The target is a phasin family protein from an unclassified member of the Desulfobacteraceae, and its sequence here may represent a single domain. Its binding site is a long, mostly helical surface, rich in methionine and aromatic residues and interspersed with polar and charged groups.

Target sequence: MMNMTDHNNLFKQMMDYQMNLMNNSLNAMGLFQSRSEKAMELLTNQMNWATEKWKGAIVDWNKACQTGAENFKKVVEDNLSKIQSSKE

Starting minibinder, 66 residues: MSKKKLTKAEVLASLMKALKDQIKEQKVAVRRVKDVVEDSPGDTDEIIDLLDEILDILDYAESQLN

Predicted starting complex, target first:
């Protein structure tokens, strides 16, 4: 039979595991950003034979990066607002 | 508008979902670039290899959020 200490330890272990998974994903997104910068460099150097679809796809990729960062920032701000608003 | 305090678990789940959604959108965009580059003339081997590496990175990042 689990006691209160075992329940708290189990919940802490679950939260630590989930935080580790989030950190792994965030670290991979850092590598993605670094590799994307290299890819944009190579794409730019090869633009002399690019089609209009090439240019459109590159613009779409850059917009997805900007939109993704803005959406993630919004989710963080919204969650912080809900936690802090409980102090009123 | 809700004044309910979020738990750490609820915040983490919300952040993981937001990141997963961002990763899915990035994968679509990168695949589109790869498709266009594959149809282009010239030597694109280095660019294609890098785009495939980027897709593998995104797959790994997404897999952590399941």
């Amino acid at each position: 039979m689990m006691n209160m200490t075992d329940h708290n330890n189990l919940f802490k272990q679950m939260m630590d595991y989930q935080m580790n998974l989030m950190n792994n994903s965030l670290n991979a997104m850092g590598l993605f950003q670094s590799r994307s910068e290299k890819a944009m460099e190579l794409l730019t150097n090869q633009m002399n034979w690019a089609t209009e679809k090439w240019k459109g796809a590159i613009v779409d990729w850059n917009k997805a990066c900007q939109t993704g960062a803005e959406n993630f920032k919004k989710v963080v701000e919204d969650n912080l607002s809900k936690i802090q608003s409980s102090k009123e | 508008m809700s004044k309910k305090k979020l738990t750490k678990a609820e915040v983490l789940a919300s952040l993981m979902k937001a990141l997963k959604d961002q990763i899915k959108e990035q994968k679509v965009a990168v695949r589109r670039v790869k498709d266009v580059v594959e149809d282009s003339p010239g030597d694109t081997d280095e660019i294609i290899d890098l785009l495939d590496e980027i897709l593998d990175i995104l797959d790994y990042a997404e897999s952590q959020l399941n």

The binder lays two helices, joined by a loop, along this site. All structures here are predictions, and each effect on binding is assessed from the computed interface rather than measured. Each candidate is made from, and compared with, the best design so far, called the reference. Substitutions always refer to the binder.

## Candidate 1: Q22M

Q22M, in the first helix, leaves predicted binding about the same. Methionine rests against target G68 just as glutamine does, so the more hydrophobic side chain finds no new partner. Elsewhere, binder R32 loses its salt bridge with target D60. The starting design remains the reference.

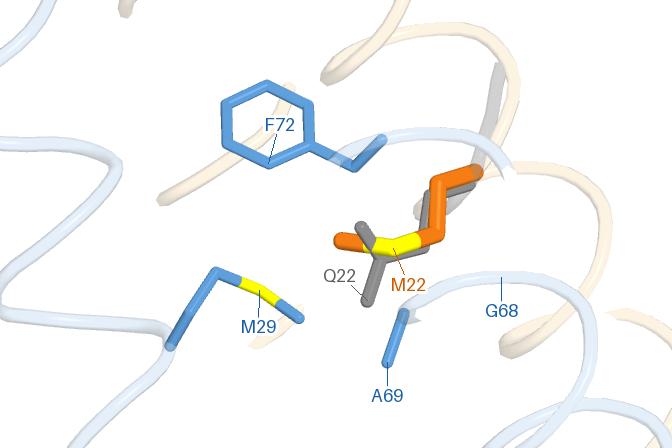
Q22M near target M29, G68 and F72, with the old side chain gray, the new one orange and target residues blue. Dashes in these pictures mark polar contacts in a single prediction; the discussion ignores those that don't recur across predictions.

## Candidate 2: Q26M and S40D

Combining Q26M in the first helix with S40D in the loop has a neutral predicted effect. Binder Q26 touches target F32, A64 and C65 and hydrogen-bonds to the A64 backbone, whereas methionine keeps only F32 and adds M29. Binder D40 lies against target W54 without serine's hydrogen bond. Neither substitution is kept.

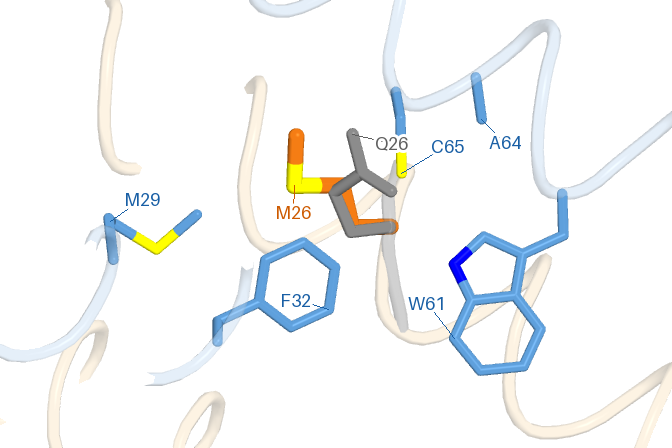
Q26M among target M29, F32, A64 and C65.

## Candidate 3: S14N and Q22M

S14N and Q22M, both in the first helix, give a predicted gain. Asparagine preserves serine's hydrogen bond to target N79 and also fits against that residue, while binder M22 again meets target G68. Since Q22M alone is neutral, the benefit probably comes from the larger polar side chain at 14, alone or together with methionine. This candidate becomes the reference.

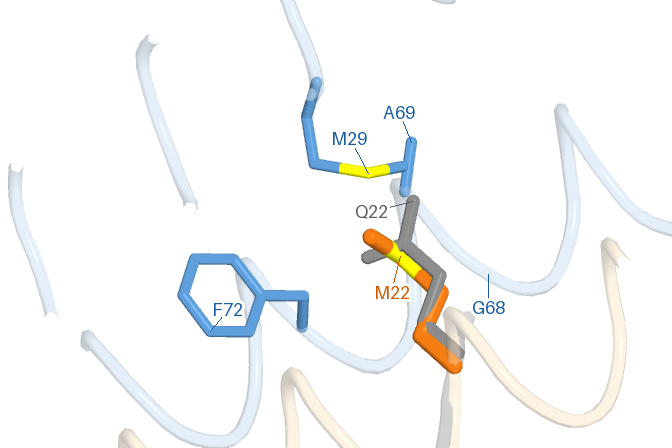
Q22M beside target G68, A69 and F72.

## Candidate 4: Q26N

With Q26N, the design is about as likely to bind, by the model. The shorter amide still reaches target F32 but gives up A64 and C65, including the backbone hydrogen bond. That bond therefore appears dispensable. The reference stands.

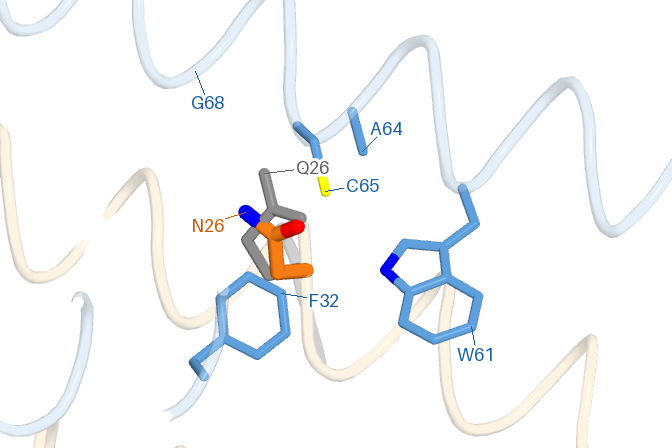
Q26N with target F32, W61, A64 and C65.

## Candidate 5: V11A and Y60F

V11A in the first helix and Y60F in the second make no appreciable predicted difference. Alanine retains target N79 but loses valine's contact with I83. Phenylalanine covers target A28 as tyrosine does, suggesting that the hydroxyl adds little. Both are set aside.

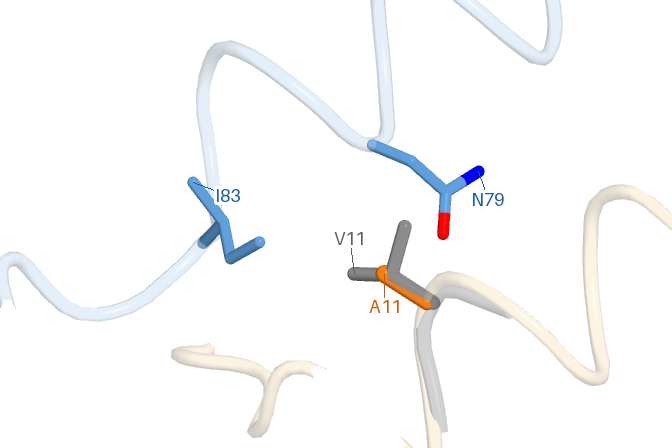
V11A next to target N79 and I83.

## Candidate 6: G42K

The predicted effect of G42K, in the loop, is positive. Neither glycine nor lysine holds a consistent contact with the target in this comparison, so direct contacts do not explain the result. Binder V33 gains target L43 while binder I47 loses target Q46, which may reflect a small adjustment around a less flexible loop. K42 joins the reference.

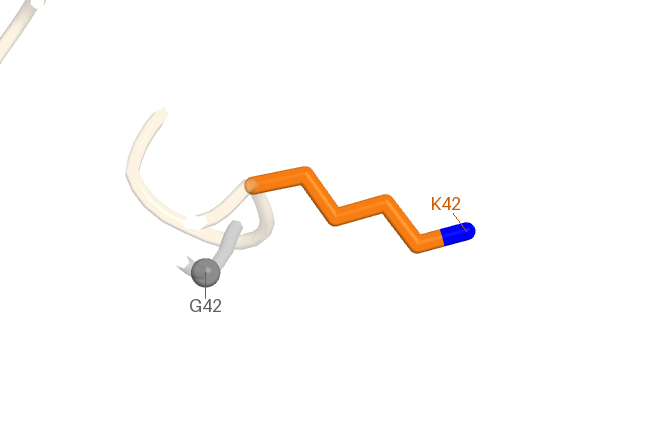
G42K, with no target residue near enough to be drawn.

## Candidate 7: K8E and Q64N

Predicted binding is essentially unchanged by K8E and Q64N, near opposite ends of the chain. Reversing the charge at 8 removes a salt bridge with target E88 but preserves contact with I83. Asparagine at 64 maintains the hydrogen bond to target N24 and also touches L21. The reference is retained.

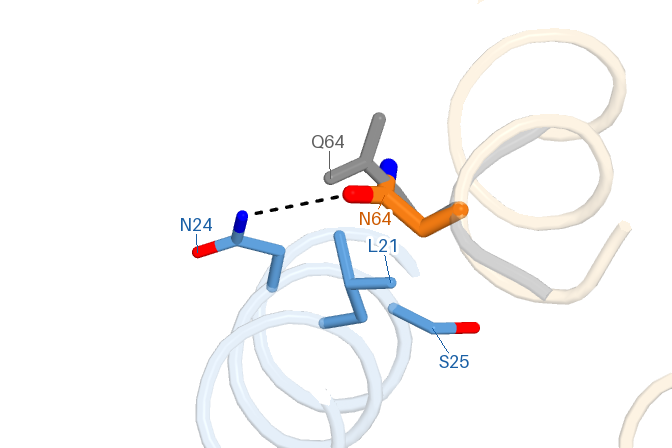
Q64N alongside target L21, N24 and S25.

## Candidate 8: M22A and I54R

M22A in the first helix and I54R in the second produce a large predicted loss. Alanine scarcely reaches target G68, methionine's partner. Binder I54 sits against target F32, R35 and W61; arginine keeps these neighbors and adds A39 and a hydrogen bond to the R35 backbone.

Added contacts need not be favorable: a positive charge confined among hydrophobic groups, beside another arginine, is plausibly costly. Lost packing at 22 may also contribute, and the pair is discarded.

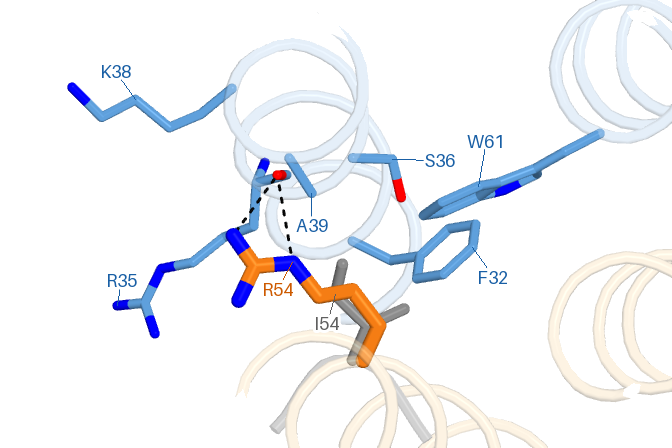
I54R amid target F32, R35, A39 and W61.

## Candidate 9: K5L and L15V

K5L, ahead of the first helix, and L15V, within it, are neutral in the prediction. Leucine at 5 meets target Q84 as lysine does. At 15, valine keeps target V76 and exchanges V75 for M22 and F72, so its surroundings remain hydrophobic. Neither is carried forward.

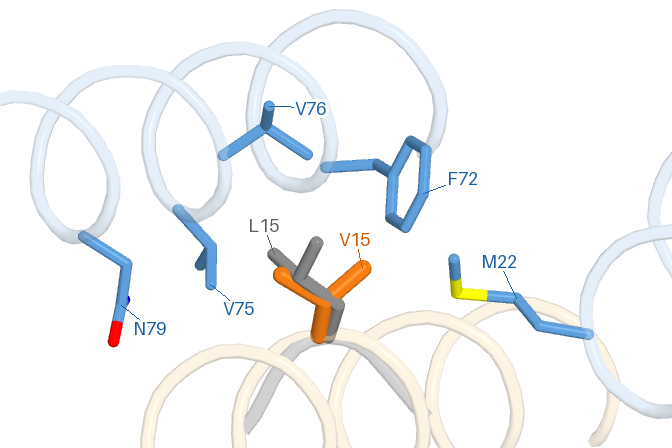
L15V facing target M22, F72, V75 and V76.

## Candidate 10: L15P and A61E

With L15P and A61E, one in each helix, the design is far less likely to bind, by the model. The complex cannot be placed reliably, leaving the new contacts unknown. In the reference, binder L15 touches target V75 and V76, while binder A61 lies against target M29 and makes a backbone hydrogen bond to S25. Proline could disrupt the first helix, and glutamate could force bulk and charge into a tight space. Either might explain the result, and neither is kept.

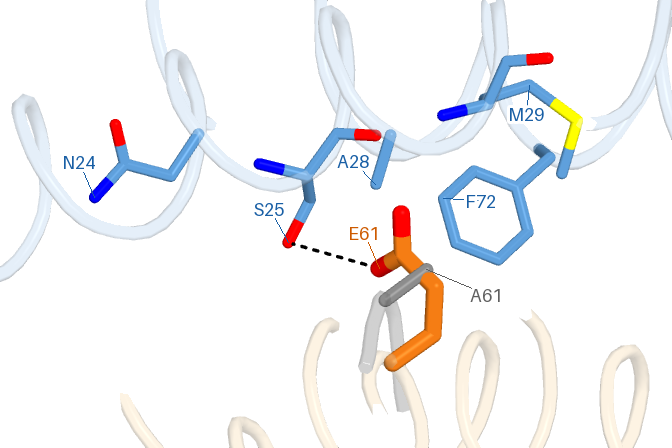
A61E with target S25, A28 and M29.

## Candidate 11: L15Y and L65I

L15Y with L65I, at the end of the second helix, has a negative predicted effect. Tyrosine keeps target V75 and V76, adding M22, N79 and a hydrogen bond to the V76 backbone. Isoleucine only grazes target M22 and S25, against which leucine fits. The bulky ring, the looser helix end or both may be responsible. The reference stays.

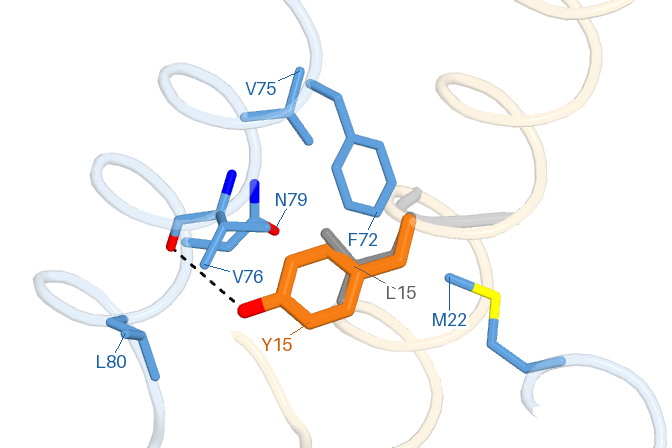
L15Y among target M22, V75, V76 and N79.

## Candidate 12: L65P

L65P alone brings a predicted loss. Leucine's packing against target M22 and S25 gives way to glancing contact with L21 and S25, and binder M16 also loses target M22. Proline is short and lacks the backbone hydrogen that a helix uses, so it probably both reduces packing and frays the helix end. It is not adopted.

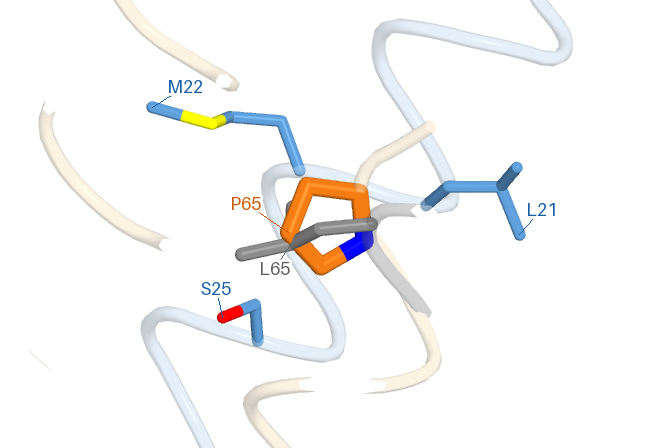
L65P near target L21, M22 and S25.

## Candidate 13: Q26I and V36A

Q26I and V36A, both in the first helix, make the design more likely to bind, by the model. Isoleucine retains target F32, A64 and C65 without glutamine's hydrogen bond, offering a nonpolar surface to nonpolar neighbors. Alanine retains target K53 and W54, and a salt bridge appears between binder D39 and target K53, perhaps because the smaller side chain leaves room. The effects cannot be separated here, and both substitutions enter the reference.

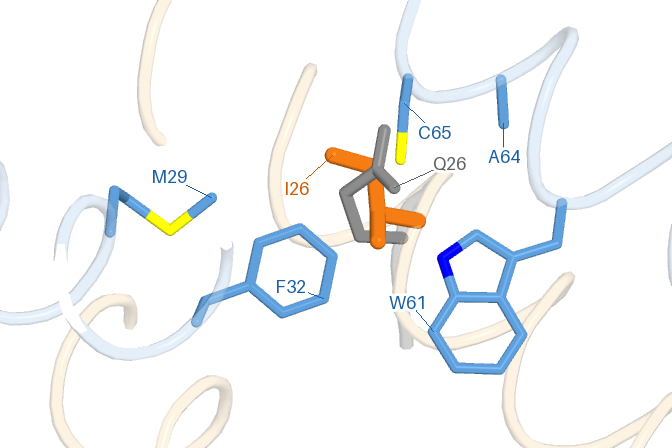
Q26I beside target F32, W61, A64 and C65.

## Candidate 14: A9E and K42R

A9E in the first helix and K42R in the loop yield neither a predicted gain nor a loss. Position 9 only brushes target M15 with either side chain. Binder K42 now leans on target W49 in the reference, and arginine, similarly long and positive, does likewise. The reference is unchanged.

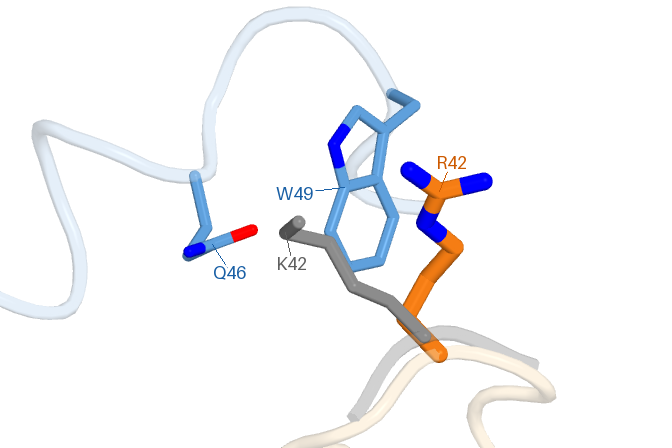
K42R next to target Q46 and W49.

## Candidate 15: I26L and Q64K

Predicted binding holds level with I26L and Q64K. Leucine shares isoleucine's contacts with target F32, A64 and C65. Lysine trades glutamine's hydrogen bond to target N24 for contact with L21 and S25, suggesting that this bond is also replaceable. Neither substitution is retained.

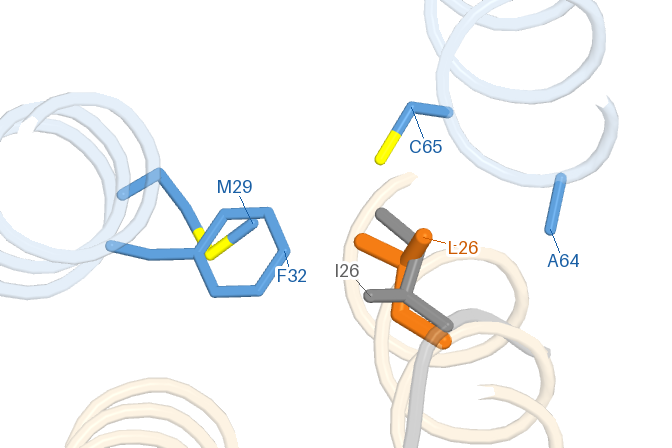
I26L facing target M29, F32, A64 and C65.

## Candidate 16: I26Q and K42H

The predicted effect of I26Q with K42H is negligible. Glutamine restores the hydrogen bond to the target A64 backbone, and histidine takes over lysine's contact with target W49. This tolerance suggests that V36A matters more than Q26I in candidate 13, although the accompanying substitution at 42 prevents a clean test. The reference stands.

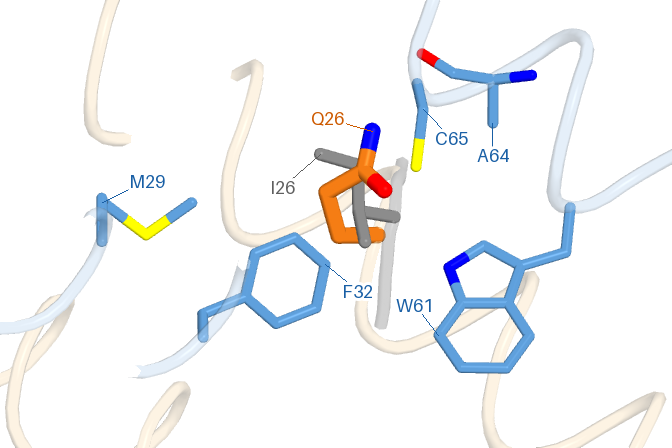
I26Q with target F32, W61, A64 and C65.

## The resulting design

The best design is candidate 13, which carries S14N, Q22M, Q26I, V36A and G42K and shows a large predicted gain over the start, with a confidently modelled interface.

Final sequence: MSKKKLTKAEVLANLMKALKDMIKEIKVAVRRVKDAVEDSPKDTDEIIDLLDEILDILDYAESQLN

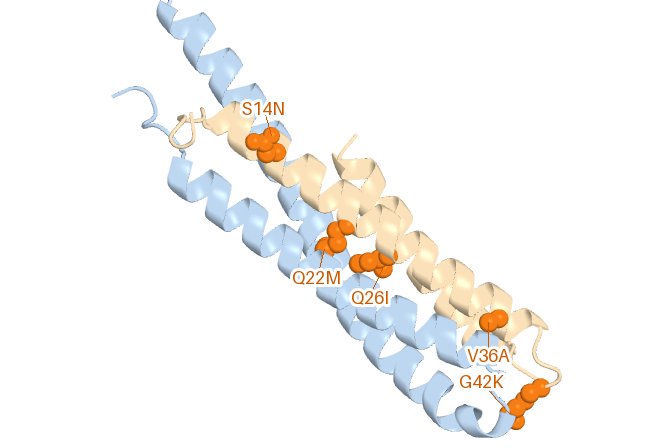
The final complex, with the target pale blue, the binder pale orange and side chains that differ from the start as orange spheres.

## What the target favors

The predictions favor a continuous hydrophobic face across both binder helices. Binder L12, L15 and L19 cover the region around target M22, F72 and V76. Binder V30, V33, L51 and I54 surround target W61, and binder I54, I57 and L58 meet target F32. Salt bridges link binder D39 to target K53 and binder E53 to target R35. Most of these positions are never varied, so their importance is inferred from the structure.

The model prefers an aliphatic side chain at 15, leucine at 65 and lysine over glycine at 42, where arginine and histidine also appear acceptable. It favors asparagine at 14 paired with methionine at 22, and probably alanine at 36. Positions 26 and 64 tolerate several side chains.

The predictions argue against proline at 65 and, on the less direct evidence of paired substitutions, against proline or tyrosine at 15, alanine at 22, isoleucine at 65 and charged residues at 54 or 61. On this surface, they favor side chains of suitable size and hydrophobicity over those that merely add contacts or hydrogen bonds.